The starting design is a 124-residue nanobody modeled against a DUF192 domain-containing protein from a Gammaproteobacteria bacterium. It sits on a surface of strands and loops, making most of its contacts through CDR3. The structures are computed, not measured, and every effect on binding is a prediction drawn from them. Residues are numbered sequentially along each chain, without an antibody numbering scheme.

Target sequence: MRRLRASLAAASLALMTWSAVAAAGDTDRLLAGFARASAMIETSRACEFLDIWIAVTPEQRAQGLMFVHELGEHQGMLFPGREPAVLRMWMKNTYIPLDMLFLGADGHIAGITARTTPLSETTITSPGPVSAVLELNGGFTDRHRVHPGHRFSLIE

Starting nanobody: QVQLVESGGGLVQAGDSLRLACAASGISISDYTMGWFRQAPGKEREYIARIYAVGGRTYYADSVKGRYTISRDNAKNTAYLQMNSLKPEDTANYYCAARERLTVNIDKNRKYYWGQGTQVTVSS

A model of the two together, with the target as the first chain:
């Protein structure tokens, strides 16, 4: 009797289909209204290519990466600005640790707050006036040797 | 005082090659998308090629694709247009243009700076 084999084959197909849909959907679904861009960080060793969301509207900036459960190694979110200002960030409703990169107008990294604490409502303040914040997976800057003075660029 | 100065134009025969240069001053082209436009008599200005500041991606209009190559030398602050297999319909005034790359200040108005142009005439 070969009934068990047919059941395993059907279960395997369902699992593969389910996993692919789930992996593609959760973060992308949550952030569906955000603009997307390609970017890179130029370090002394390499160019790190990024796939990012851009928080454009006040509502998107307030949301940020809240409620996100996973973020790809080279995925992130840019919070652009107009004029240099001291920026204040937090980890409210943010489930994953982040590296926060504070950017000057030309995209140079002015400072990094690494491995932020999930759910913390403690304010994280930029190291003086900056023009934008880039949020990446916690530990990215250690793993890829990203330091202040390195340069972030949007790729058109 | 941003200046873009084109050079390398002239009279050539069909099938010839020509290399245009655009020397920039007052900006560092490493932060700029560099482009070439052309305008033939009685025609609208055509955007024919560009090279982006980051990643070195290029674009070519269909009219020149495969025959023209845009490049840059950031150390010399100069962009180039290599034009091969020239045709009489390539006869035009050729303009260099520069536009600041997209920055983290996404609201900034990024206008074009223009050169004065260099004439290319292709005789049959």
């Amino acid at each position: 009797m070969r009934r068990l084999r047919a059941s395993l084959a059907a279960a395997s197909l369902a699992l593969m289909t389910w996993s692919a849909v789930a992996a593609a959907g959760d973060t992308d679904r949550l952030l569906a209204g955000f603009a997307r861009a390609s970017a890179m960080i130029e370090t002394s060793r390499a160019c790190e290519f990024l796939d990012i969301w851009i928080a454009v509207t006040p509502e998107q900036r307030a949301q940020g990466l809240m409620f996100v459960h996973e973020l790809g190694e080279h995925q992130g979110m840019l919070f652009p600005g107009r004029e240099p200002a001291v920026l204040r960030m937090w980890m409210k409703n943010t489930y994953i640790p982040l590296d926060m990169l504070f950017l000057g107008a030309d995209g140079h990294i002015a400072g990094i707050t690494a491995r932020t604490t999930p759910l913390s409502e403690t304010t994280i303040t930029s190291p003086g006036p900056v023009s934008a914040v880039l949020e990446l997976n916690g530990g990215f800057t250690d793993r890829h040797r990203v330091h202040p003075g390195h340069r972030f660029s949007l790729i058109e | 005082q941003v200046q873009l100065v084109e050079s390398g134009g002239g009279l050539v025969q069909a099938g010839d090659s020509l290399r245009l240069a655009c020397a920039a001053s007052g900006i560092s082209i490493s932060d700029y998308t560099m482009g070439w436009f052309r305008q033939a008599p009685g025609k609208e200005r055509e955007y024919i090629a560009r090279i982006y500041a980051v990643g070195g991606r290029t674009y070519y209009a269909d009219s020149v694709k495969g025959r023209y190559t845009i490049s840059r030398d950031n150390a010399k602050n100069t962009a180039y247009l290599q034009m091969n297999s020239l045709k009489p319909e390539d006869t035009a005034n050729y303009y260099c243009a520069a536009r600041e790359r997209l920055t983290v200040n996404i609201d900034k108005n990024r206008k074009y700076y223009w050169g004065q142009g260099t004439q290319v005439t292709v005789s049959s």

In CDR1, D31 forms a salt bridge with target R151. In CDR2, V54 rests against target M40, S153 and I155, while Y52 and R57 meet E156, the last residue of the target sequence. CDR3 reaches from target R151, through L154 and E156, to the target loop containing P80, G81 and R82. Each design is made from the best one so far, the parent, and is compared with it. All edits are to the nanobody.

The Y52R/D107L change is predicted to hurt binding. In CDR2, R52 keeps the tyrosine's contact with target E156 and adds a salt bridge to it. In CDR3, L107 still lies against target R82 but cannot form the aspartate's salt bridge. One ion pair is traded for another, and the contacts do not show which edit causes the loss.

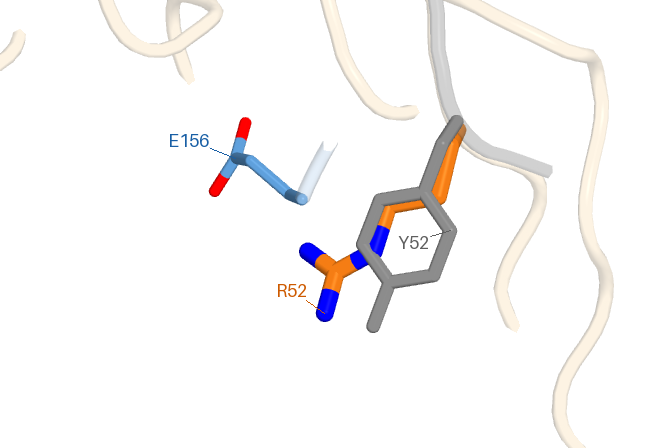
Y52R beside target E156, with the old side chain in gray, the new one in orange and target residues in blue. These views use one predicted model apiece and draw its polar contacts as dashes; a bond that most other predictions lack is treated as absent in the text.

Against the target, V104W makes for a much worse predicted binder. In the parent, this CDR3 valine nestles against target A105, A132 and F152, and its backbone hydrogen bonds to that of target G81. The variant cannot be placed reliably on the target. A plausible reading is that the site is fitted to a small branched side chain and cannot accommodate an indole.

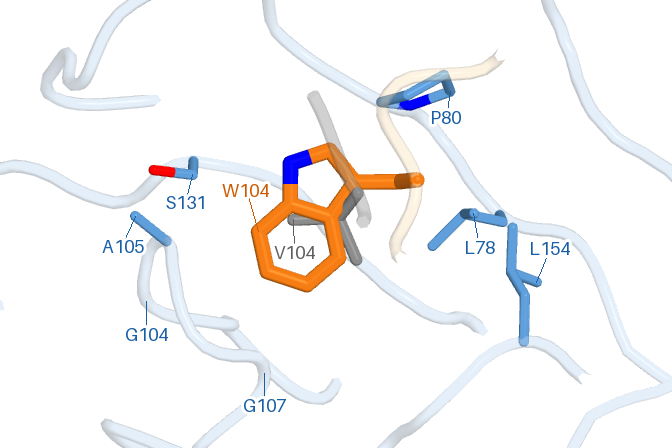
V104W with target L78, P80, A105, S131 and L154 among the residues drawn.

Modeling places G55V/L102H far below the parent. G55, in CDR2, only grazes target M40, whereas L102, in CDR3, lies against target L154 and E156 and makes a backbone hydrogen bond to E156. No dependable binding mode emerges for the variant. Valine restricts a flexible backbone position and histidine puts a polar ring at a hydrophobic contact, so either could be responsible.

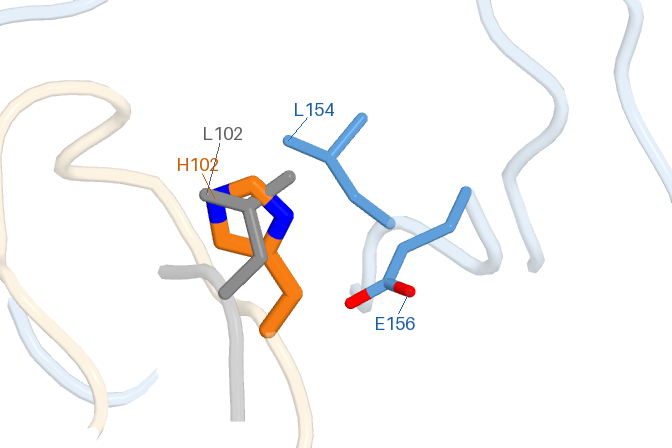
L102H with target L154 and E156.

L102V alone is likely a major setback. Valine is still hydrophobic, but it is shorter than leucine and branches closer to the backbone, and the modeled complex loses its well-defined arrangement. This suggests that the contact with target L154 and E156 depends on leucine's reach and shape as well as its nonpolar character.

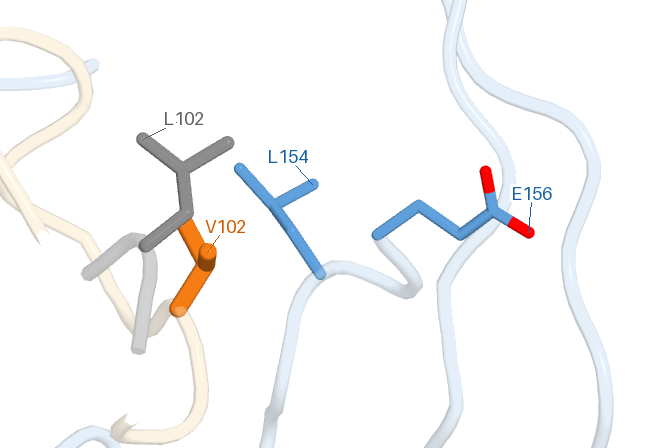
L102V with target L154 and E156.

The predicted interaction between the target and the R101Y variant suffers badly. The parent's R101, in CDR3, hydrogen bonds to the backbone of target D106 and lies near target R151, a like charge. Tyrosine would remove that apparent repulsion, yet the variant has no well-supported position on the target. A flexible, positively charged side chain may suit this spot better than a rigid ring, though the contacts do not establish why.

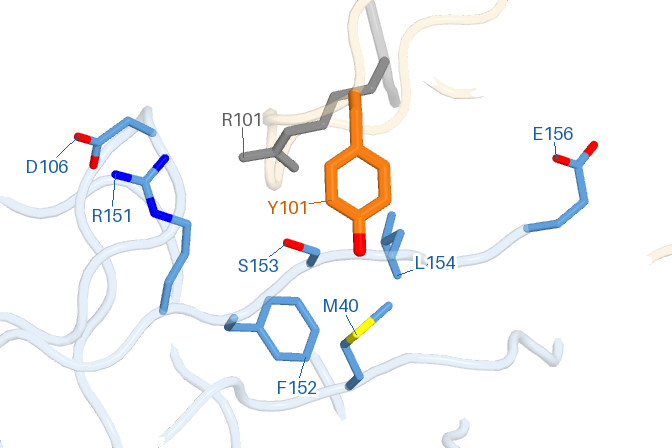
R101Y with nearby target residues, including D106, R151, F152 and S153.

The V104H change is expected to hurt binding severely. Histidine is smaller than tryptophan, but it brings a flat, polar ring to the nonpolar site formed by target A105, A132 and F152. The variant's placement is uncertain, consistent with a site that needs valine's shape and hydrophobicity.

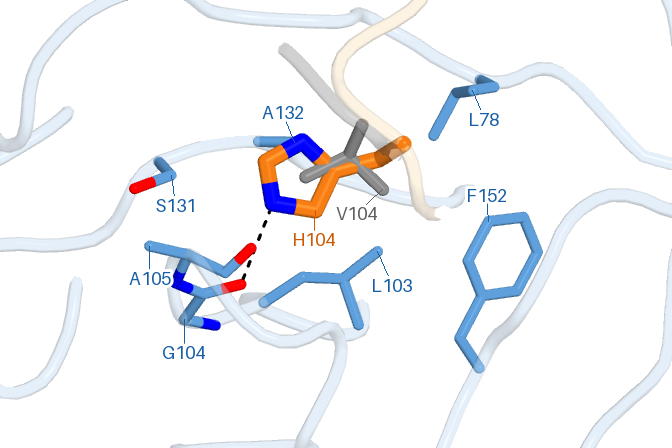
V104H among target L78, L103, A105, A132 and F152.

D31E/N105T makes for a far weaker binder in the model. In the parent, D31 pairs with target R151, while N105, in CDR3, leans on target R82 and hydrogen bonds to its backbone. Glutamate keeps the charge but extends it, and threonine stays polar but has a shorter reach. Although both edits are fairly conservative, no convincing complex results, and their effects cannot be separated.

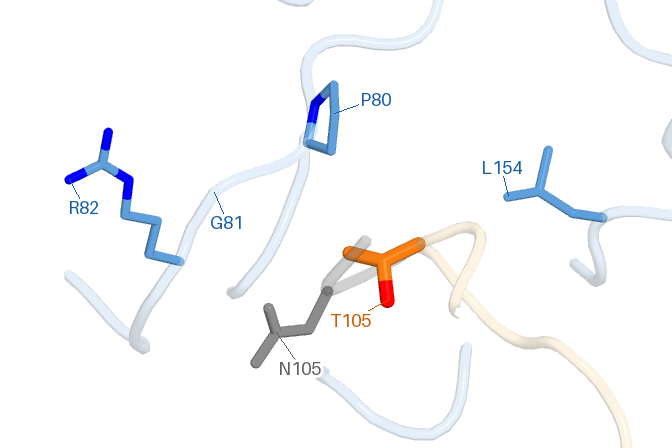
N105T with target P80, G81, R82 and L154.

The prediction for L102Q/R110S falls far below the parent. Both CDR3 positions originally engage target E156, L102 through close contact and a backbone hydrogen bond, and R110 through a salt bridge. Glutamine puts a polar amide where leucine meets target L154, and serine removes the positive charge. The binding mode is unresolved, perhaps because two supports at the same site are disturbed together.

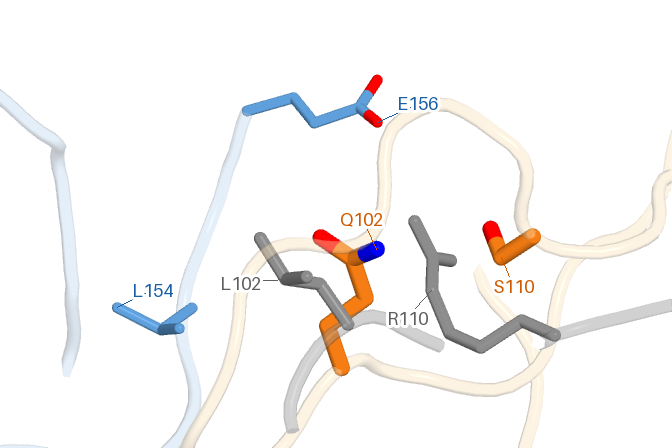
L102Q/R110S with target L154 and E156.

R57K is likely a setback. The parent's arginine, in CDR2, donates a hydrogen bond to the backbone of target E156, whereas lysine keeps no persistent contact with the target. Because the charge is unchanged, the loss probably reflects arginine's longer reach and the several hydrogen-bond donors of its guanidinium group.

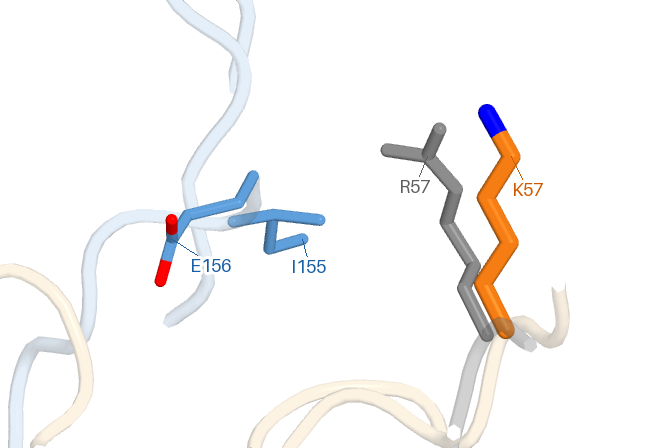
R57K with target I155 and E156.

The modeled interaction with the T103V/I106S variant suffers heavily. In the parent's CDR3, T103 only brushes target A105 and L154, while I106 rests on target P80. Valine replaces a hydroxyl with a methyl group, and serine removes most of the nonpolar surface facing the proline. The variant finds no reliable fit. Losing the P80 contact is a plausible cause, but neither edit is tested alone.

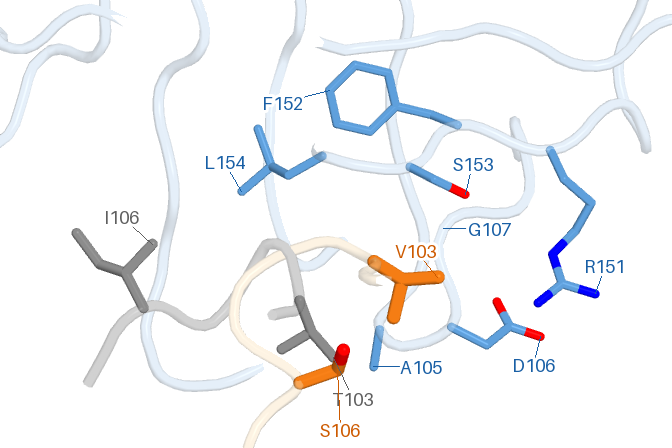
T103V/I106S with nearby target residues, including A105, R151, F152 and L154.

The L102T/I106V change is predicted to hurt binding greatly. Threonine offers a short, partly polar side chain to target L154 and E156, and valine offers one carbon less than isoleucine to target P80. The complex is again poorly defined. Since shortening L102 to valine is already very costly, L102T could account for the result, leaving the effect of I106V unknown.

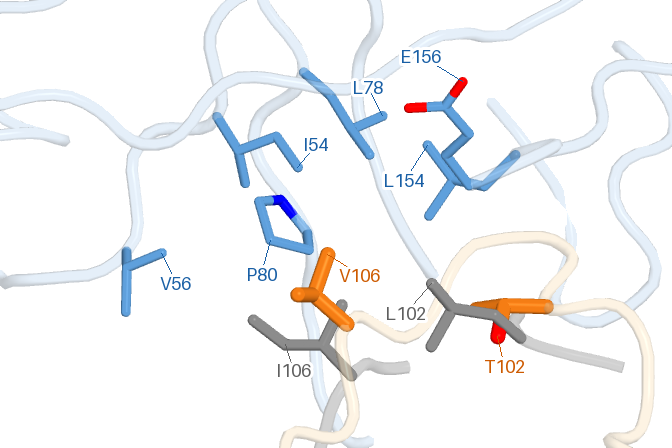
L102T/I106V with target L78, P80, L154 and E156 among the residues drawn.

Against the target, L102M makes for a much poorer predicted binder. Methionine is hydrophobic and close to leucine in volume, but it is unbranched and more flexible. Even this replacement leaves the nanobody without a credible placement. Together with L102V, it implies that the surface at target L154 and E156 selects for leucine's particular shape.

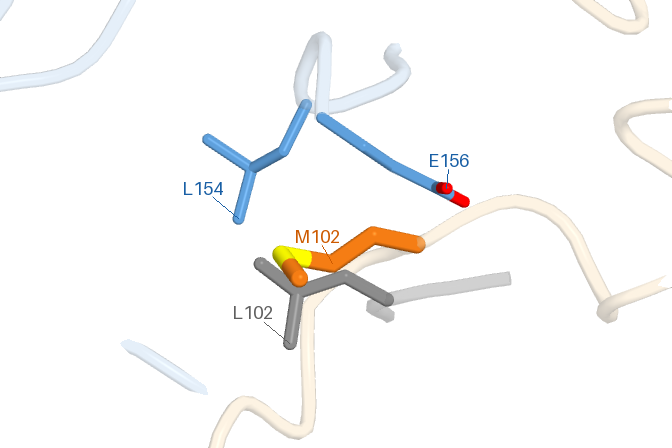
L102M with target L154 and E156.

Modeling puts R110G far below the parent. Glycine removes the side chain that forms a salt bridge with target E156, and no trustworthy arrangement of the complex remains. With L102 intact, this design isolates the importance of R110. The lost ion pair is the simplest explanation, although glycine may also loosen CDR3.

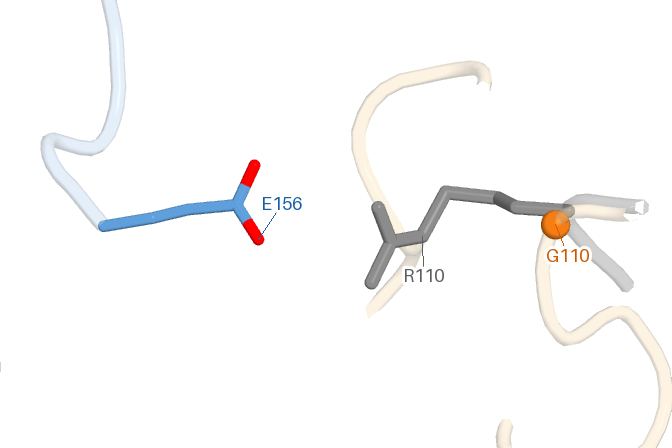
R110G near target E156, with the variant laid onto the parent's pose.

D107Y is likely an improvement. The aspartate's salt bridge with target R82 disappears, but the tyrosine lies against target G81 and R82 and hydrogen bonds to the backbone of target V56. The broad ring and added hydrogen bond appear to outweigh the ion pair. The earlier Y52R/D107L design gives up the same salt bridge, with a leucine that contacts only R82. D107Y is carried forward, and this design becomes the parent.

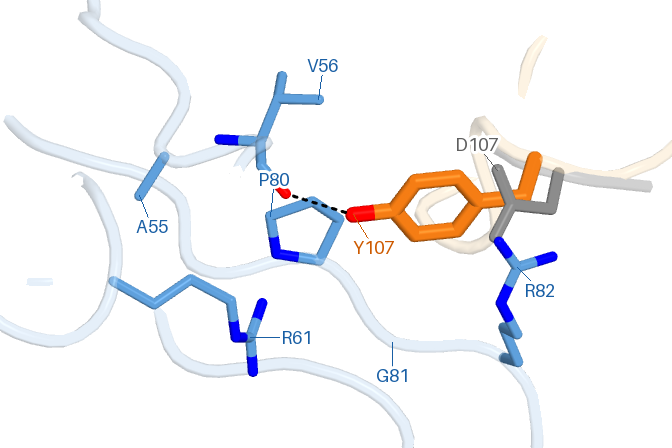
D107Y with target V56, P80, G81 and R82 among the residues drawn.

The predicted interaction between the target and the R101K/Y107W variant benefits. K101 loses the arginine's hydrogen bond to the backbone of target D106 and remains near the like charge of target R151. W107 gives up the hydrogen bond to target V56 but spreads across target P80 as well as G81 and R82. Wider coverage of this loop may explain the gain, although neither edit can be credited alone. The result does show that neither hydrogen bond is essential in the model. Both edits are kept in the new parent.

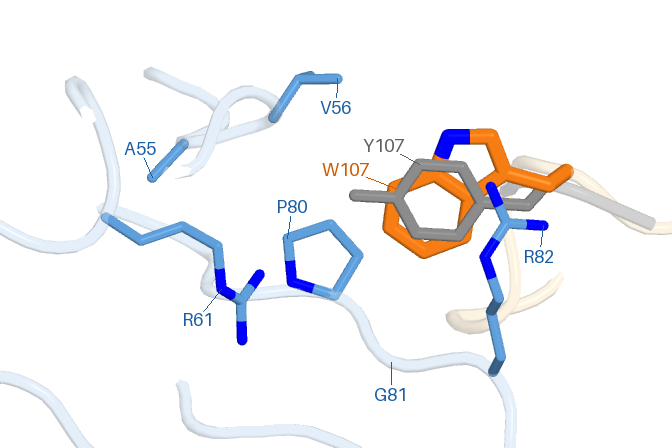
Y107W with target V56, P80, G81 and R82 among the residues drawn.

The L102V/T103E change is expected to hurt binding sharply. It again shortens the leucine that meets target L154 and E156, and it puts a negative charge where threonine lightly touches target A105 and L154. The variant cannot be positioned with any certainty. L102V is highly damaging by itself in the starting design, so this result says little about glutamate at position 103.

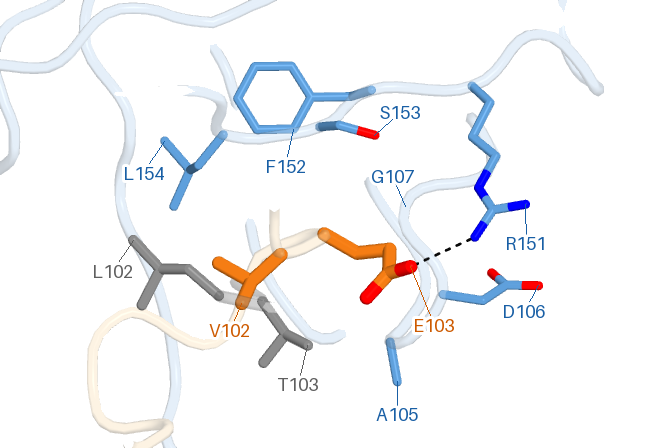
L102V/T103E with nearby target residues, including A105, D106, R151 and L154.

V104A makes for a far worse binder in the prediction. Alanine only skims target P80, G81 and A132. The close contacts with target A105 and F152 are gone, as is the backbone hydrogen bond to G81. With tryptophan and histidine also disfavored, the inference is that valine fills this site closely and, in doing so, holds the backbone in position to bond.

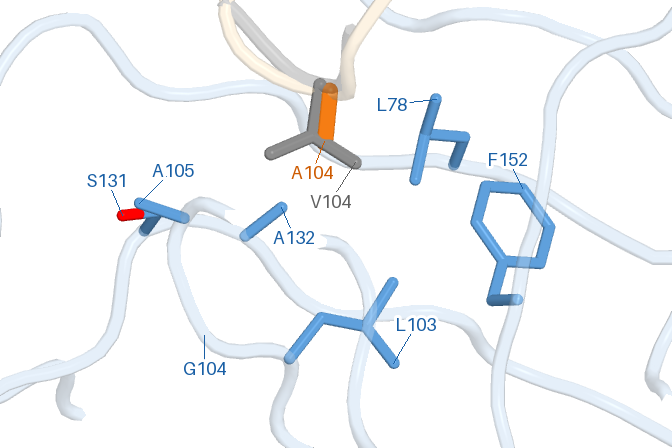
V104A among target L78, L103, A105, A132 and F152.

The best design overall carries R101K/D107W relative to the start. It is predicted to bind far better than the starting nanobody, and its interface is modeled with confidence.

Final nanobody: QVQLVESGGGLVQAGDSLRLACAASGISISDYTMGWFRQAPGKEREYIARIYAVGGRTYYADSVKGRYTISRDNAKNTAYLQMNSLKPEDTANYYCAAREKLTVNIWKNRKYYWGQGTQVTVSS

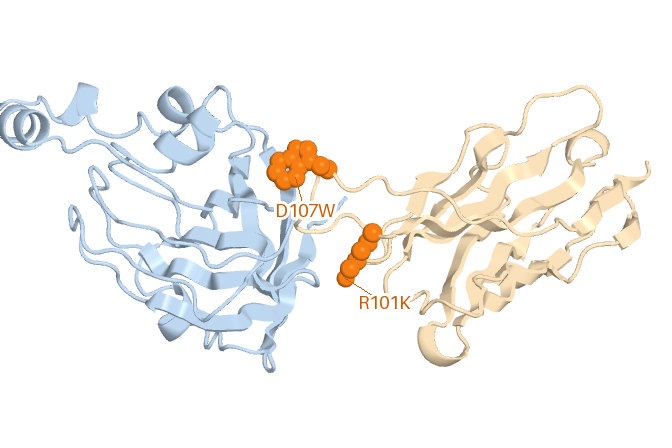
The final complex, with the target in pale blue, the nanobody in pale orange and the side chains that differ from the start as orange spheres.

The predictions favor a binder that preserves two closely fitted hydrophobic contacts in CDR3. Position 102 calls for leucine against target L154 and E156, and position 104 for valine against target A105, A132 and F152, each with its backbone hydrogen bond. Around target E156, they favor arginine at 110 for the salt bridge and arginine at 57 for the hydrogen bond to the backbone. The opportunity for gain lies at the target's P80–G81–R82 loop, where a large aromatic residue at 107 is preferred to the original aspartate. Position 101 accepts arginine or, alongside W107, lysine, despite the nearby target R151.

The best design also retains nanobody D31 against target R151, Y52 against E156, V54 against M40 and S153, N105 against G81 and R82, and I106 against P80. These positions are either unedited or changed only in pairs, so their individual requirements remain uncertain. The predictions argue against tyrosine at 101, rings or truncation at 104, and removal of the side chain at 110. They also argue against assuming that a similar residue will serve, since L102V, L102M and R57K each preserve the general chemistry and each weaken modeled binding.